# Mutating a minibinder against a phage tail assembly protein

The target is a phage tail assembly protein from bacteria.

Target sequence: MLQVTRLDSRTFEVRVDGPPPTTHTVHLAPEYHRKLTGGRASEETLITRSFEFLLVRESNTSILRDFDLQVIGQYFPEYENEILERLG

Starting binder sequence: SEEEIEGLKSLLRLAASQGIMRPVKKAVKRLLNLGVSGEEILELVISSMKEDDEEFVEEVKEYIKKLQ

Backbone model:
Amino acid sequence: MLQVTRLDSRTFEVRVDGPPPTTHTVHLAPEYHRKLTGGRASEETLITRSFEFLLVRESNTSILRDFDLQVIGQYFPEYENEILERLG
Amino acid sequence: SEEEIEGLKSLLRLAASQGIMRPVKKAVKRLLNLGVSGEEILELVISSMKEDDEEFVEEVKEYIKKLQ
Repeated sequence: MLQVTRLDSRTFEVRVDGPPPTTHTVHLAPEYHRKLTGGRASEETLITRSFEFLLVRESNTSILRDFDLQVIGQYFPEYENEILERLG
Repeated sequence: SEEEIEGLKSLLRLAASQGIMRPVKKAVKRLLNLGVSGEEILELVISSMKEDDEEFVEEVKEYIKKLQ
């Protein structure tokens, strides 16, 4: 189970059920959100789909605890293309 | 490319600062393939760690050795 909570205008908390449960602070620039979604999905939806992408590929314990969302593409070069497909 | 190397070094520093080994290893492998020396990679890991953790450092050293 994923729970996404906004902390401020650019920052979100993502809780991932365990065992063990993990919590992640995710930063999302408005310009990056607009780049990926074109405004067609909320920030929370983008973050949810991004963690779904990550959790197919990594355990929650291997995910960074504090990161900018755009970092995912440095781990997984296919990220932005696959997210576009999942949002469209 | 030099831009790819800089991005991977930033990822390496971030992962080392958080003490999470799997992303450290991913960045290490890619940096070695791009020609960055194991010595430079290890220095980046050590300088980015928030705590002295001899086992973490040793595991990175072993991984670098395994790949060379």

All structures and effects described here come from computation, not from an assay.

## 1. I to V at position 20

Let's talk about I to V at position 20. It leaves predicted binding about the same, so the starting design remains the template, the best design so far. In a binder loop, I20 lies against target S62, L64 and R65. The shorter valine keeps only S62, but binder P23 now reaches target L64, which may compensate.

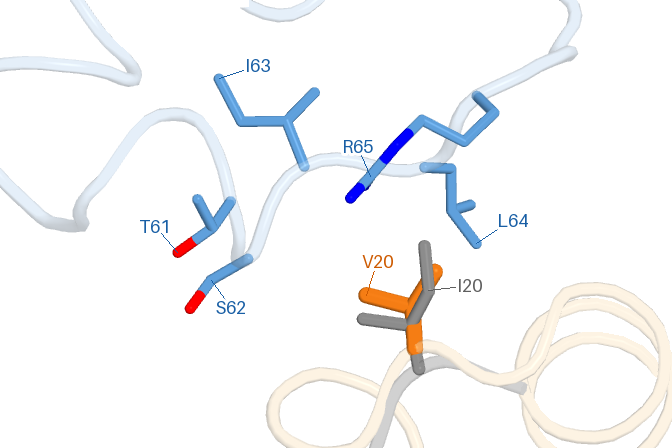
I to V at position 20, with the old side chain gray, the new one orange, and target residues including S62, L64 and R65 blue. In every panel, a dashed line is a polar contact in that particular model; a bond that most other predictions lack is treated as absent in the text.

## 2. Positions 11, 22 and 30

Swap in L to R at position 11, R to H at position 22 and R to K at position 30, and predicted binding ends up far weaker. In the template, L11 touches target Q74 and Y75, R22 forms a salt bridge with target E58, and R30 hydrogen-bonds to the backbone of target Q74. The variant cannot be placed reliably, so no single mutation can be blamed.

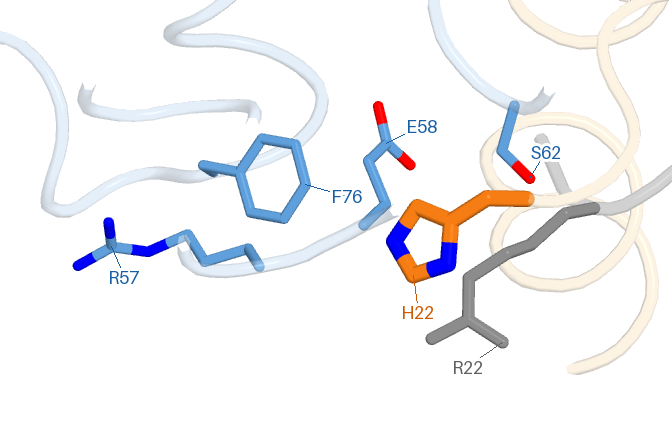
R to H at position 22, beside target R57, E58, S62 and F76.

## 3. L to Y at position 14

Put simply, L to Y at position 14 is predicted to make the binder stick far less tightly. L14, in the binder's first helix, makes a hydrophobic contact with target L64. A larger, polar-tipped ring may not fit there, although the variant's binding position is too uncertain to tell.

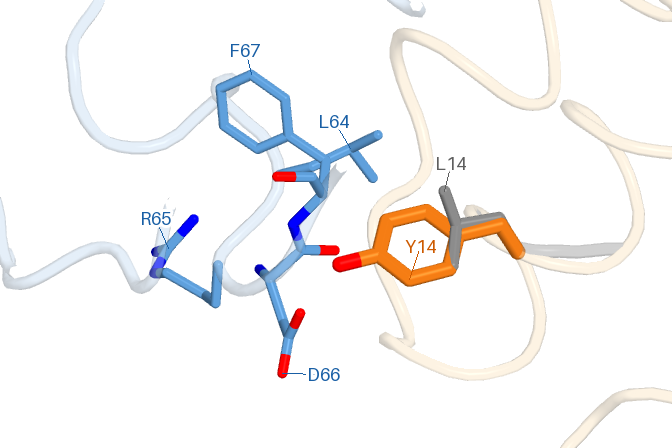
L to Y at position 14, overlaid on the template's pose near target L64, R65, D66 and F67.

## 4. R to A at position 22

In the variant with R to A at position 22, the predicted interaction is roughly preserved, and the template stays. This residue in the binder's second helix loses its salt bridge to target E58 but still touches target S62. The charge pair appears dispensable, as solvent-exposed salt bridges often are.

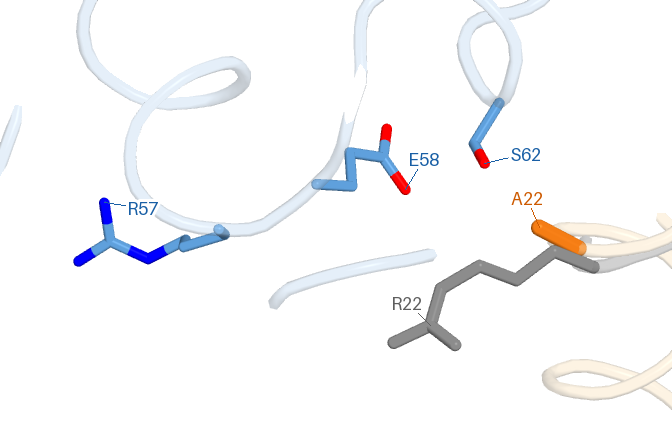
R to A at position 22, beside target R57, E58 and S62.

## 5. S to E at position 10

With S to E at position 10, the binder is predicted to hold the target far more firmly, and this variant becomes the template. S10, in the binder's first helix, has no steady partner. Glutamate only grazes target Q74, while binder L11 loses its contact with that residue. These small shifts do not explain so large a gain.

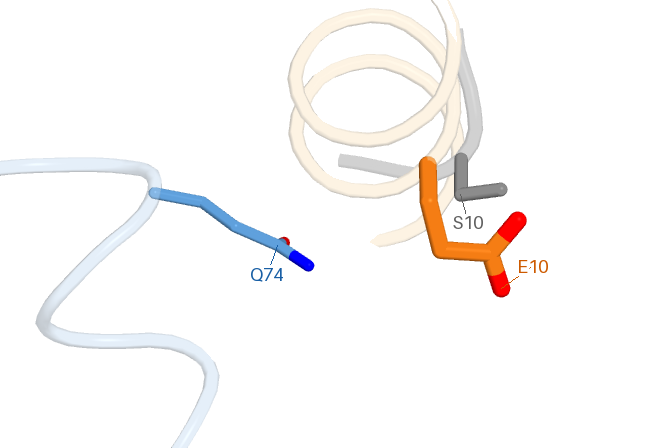
S to E at position 10, beside target Q74.

## 6. L to F at position 8

Relative to the template, L to F at position 8 is expected to bind worse. Either side chain in the binder's first helix merely brushes target Q74. Elsewhere, binder K26 loses target F76, and binder R30 loses target P77 and its bond to the target's Q74 backbone. The ring may nudge the binder enough to loosen its second helix from the target.

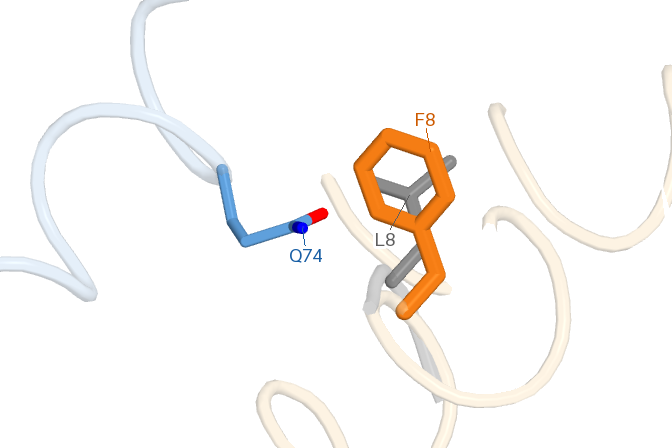
L to F at position 8, beside target Q74.

## 7. V to I at position 28

Let's talk about V to I at position 28. It hardly changes predicted binding and is not carried forward. Neither residue at this site in the binder's second helix makes lasting contact with the target, which probably explains why an extra methyl group matters little.

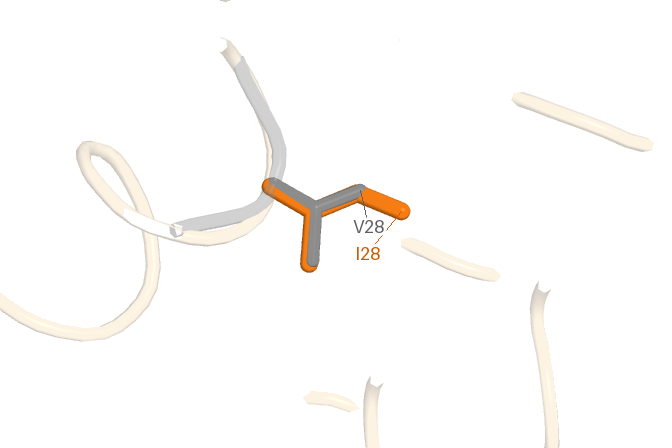
V to I at position 28, with no target residue near enough to draw.

## 8. L to F at position 11

Swap in L to F at position 11 and the design ends up a weaker predicted binder. From the binder's first helix, L11 touches target Y75, and phenylalanine adds target L64 and V71. Other contacts rearrange: binder P23 trades target Y75 for S62, binder K26 trades target F76 for E58, and binder R30 loses its bond to target Q74. Extra bulk seems to gain local packing at the expense of the second helix's fit.

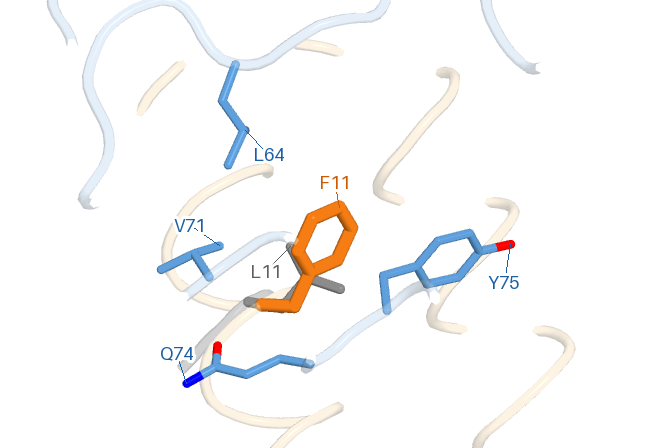
L to F at position 11, among target L64, V71, Q74 and Y75.

## 9. Positions 15, 18 and 30

Put simply, combining A to Y at position 15, Q to L at position 18 and R to E at position 30 makes the modelled binder stick far less tightly. In the template, A15 skims target L64, Q18 hydrogen-bonds to the target backbone at R65 and D66, and R30 does so at target Q74 and Y75. Leucine's side chain cannot form such bonds, but with no dependable structure and several mutations together, the cause stays open.

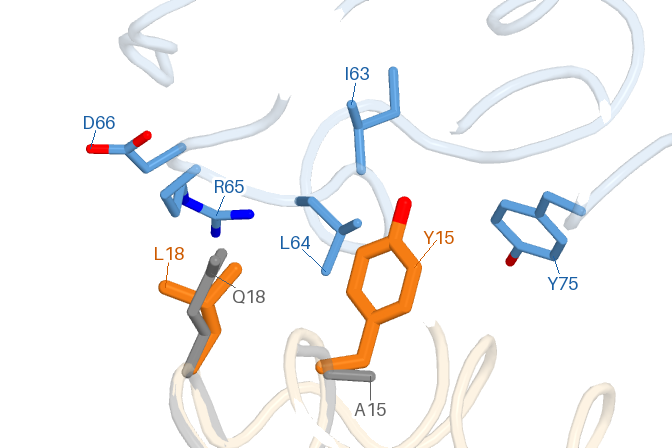
Q to L at position 18 and A to Y at position 15, overlaid on the template's pose near target L64, R65, D66 and Y75.

## 10. Positions 20, 23 and 26

In the variant with I to W at position 20, P to A at position 23 and K to Y at position 26, the predicted interaction is greatly weakened. The template's I20 rests on target S62, L64 and R65, its P23 on target Y75, and its K26 on target Y75 and F76. The new aromatic rings might crowd this surface, but no credible complex emerges to separate the effects.

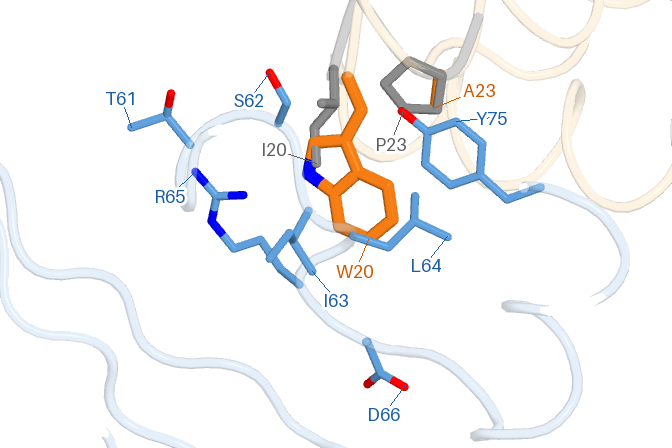
I to W at position 20 and P to A at position 23, overlaid on the template's pose near target S62, L64, R65 and Y75.

## 11. G to Y at position 7

With G to Y at position 7, the binder is computed to hold the target far less firmly. G7, in the binder's first helix, lies just within reach of target Q74. The variant docks differently, with tyrosine against target M1, V16, D17 and G18. The original arrangement may lack room for a ring here.

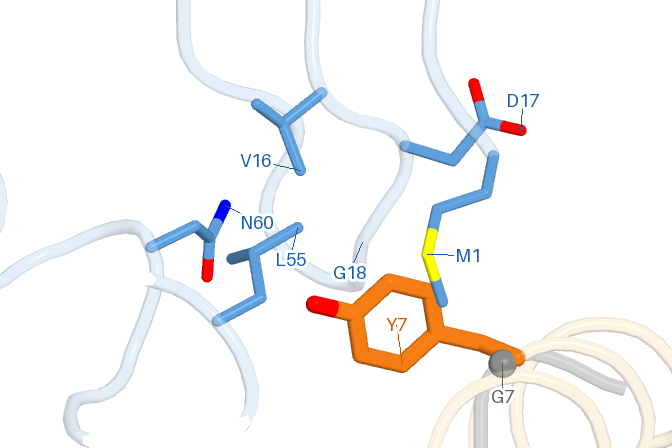
G to Y at position 7, with the old binder overlaid on the new pose near target M1, V16, D17 and G18.

## 12. Q to Y at position 18

Relative to the template, Q to Y at position 18 is predicted to bind far worse. At the end of the binder's first helix, Q18 leans on target L64 and hydrogen-bonds to the target backbone at R65 and D66. The variant's placement is uncertain, but a rigid ring probably cannot reproduce the bonding geometry of glutamine's amide.

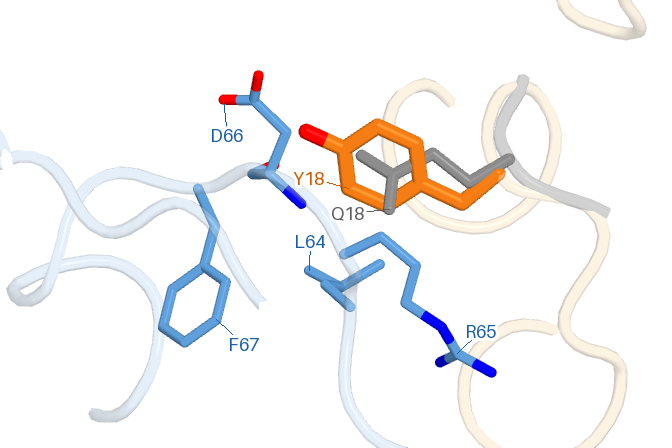
Q to Y at position 18, overlaid on the template's pose near target L64, R65, D66 and F67.

## 13. I to L at position 20

Let's talk about I to L at position 20. It hurts predicted binding badly. The binder's loop residue keeps target L64 but loses S62 and R65, and binder L14 comes away from target L64 and V71. Since valine is tolerated in the earlier template, this site may prefer branching at the beta carbon, which isoleucine and valine share and leucine lacks.

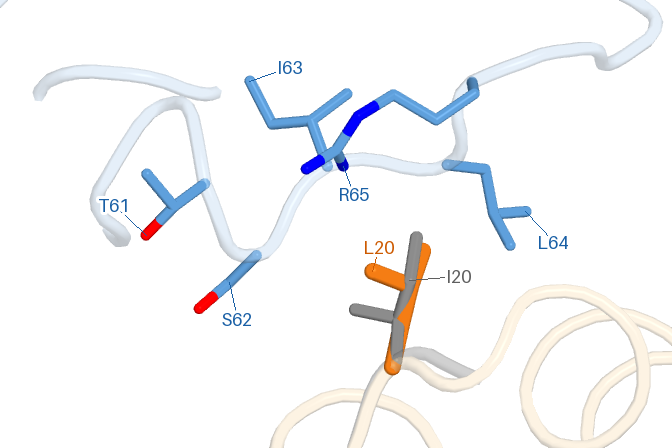
I to L at position 20, beside target S62, L64 and R65.

## 14. Positions 11, 26 and 44

Swap in L to V at position 11, K to I at position 26 and L to I at position 44, and the design ends up a stronger predicted binder. All three enter the template. Binder V11 keeps target Y75 and adds Q74. Binder I26, like the lysine before it, lies against target Y75 and F76, whose rings may prefer an uncharged, hydrophobic neighbor. Position 44, in the binder's third helix, has no steady target contact before or after. Binder R22 also gains a hydrogen bond to the backbone of target R57. No mutation can be credited alone.

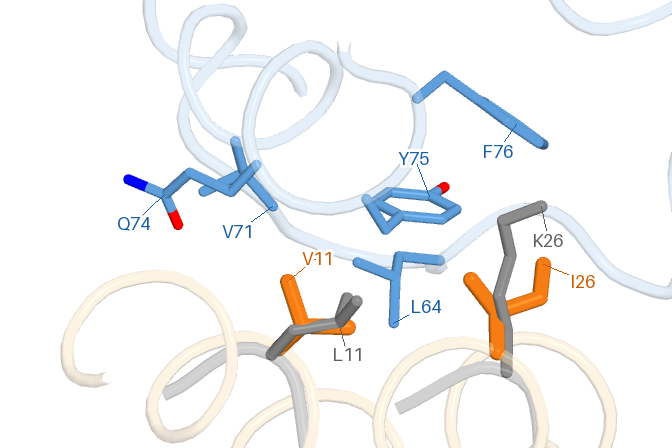
L to V at position 11 and K to I at position 26, near target V71, Q74, Y75 and F76.

## 15. R to Q at position 30

Put simply, R to Q at position 30 is expected to make the binder stick more tightly, and it joins the template. From the binder's second helix, R30 bonds to the target backbone at Q74 and Y75 and touches target P77. Glutamine keeps only the Y75 bond, while binder L8 and P23 settle against that tyrosine. The shorter, neutral side chain may allow a better fit there, even though binder L14 loses target L64 and binder R22 packs less against target E58.

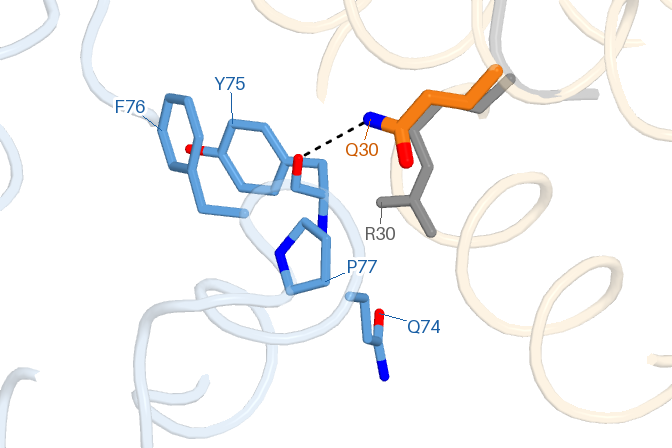
R to Q at position 30, beside target Q74, Y75, F76 and P77.

## 16. P to I at position 23

In the variant with P to I at position 23, the modelled interaction is much weakened, so proline stays. Both residues touch target Y75, but binder L8 slips from target Y75 to Q74, and binder L14 loses target V71. Proline's rigid ring, early in the binder's second helix, may help set how both helices meet the target.

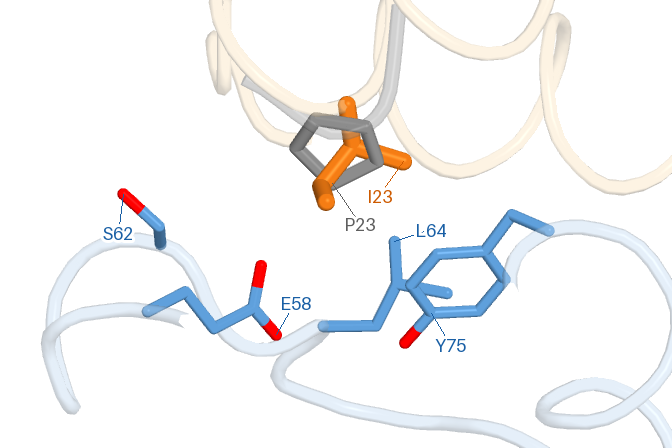
P to I at position 23, near target E58, S62, L64 and Y75.

## What the target wants from a binder

The best design is variant 15, predicted to bind far better than the start, with a confidently modelled interface. It carries S to E at position 10, L to V at position 11, K to I at position 26, R to Q at position 30 and L to I at position 44.

Final binder sequence: SEEEIEGLKEVLRLAASQGIMRPVKIAVKQLLNLGVSGEEILEIVISSMKEDDEEFVEEVKEYIKKLQ

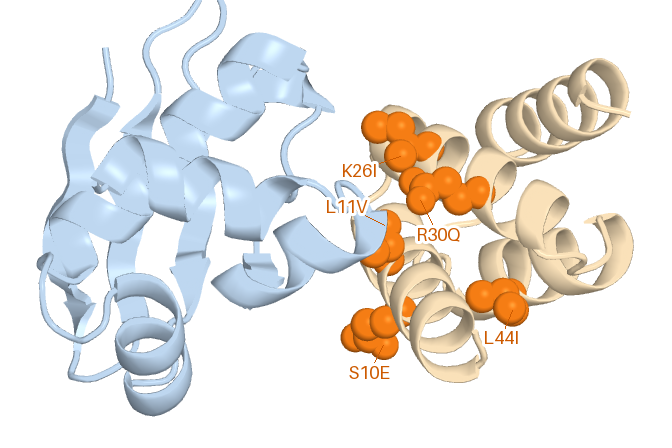
The final complex, with the target pale blue, the binder pale orange and side chains that differ from the start as orange spheres.

The predictions favor nonaromatic, hydrophobic side chains around target V71, Y75 and F76, supplied by binder L8, V11, L14, P23 and I26. Against target S62, L64 and R65, they favor a beta-branched residue at binder position 20. Glutamines suit binder positions 18 and 30, where they bond to the target backbone. Glutamate is favored at binder position 10 for reasons the contacts leave unclear, while the salt bridge from binder R22 appears optional.

The predictions argue against the aromatic residues tried at binder positions 7, 8, 11, 14 and 18, against leucine at 20, and against replacing proline at 23 with isoleucine. Overall, they favor compact side chains that preserve the fit of both helices over bulky ones that reach more of the target.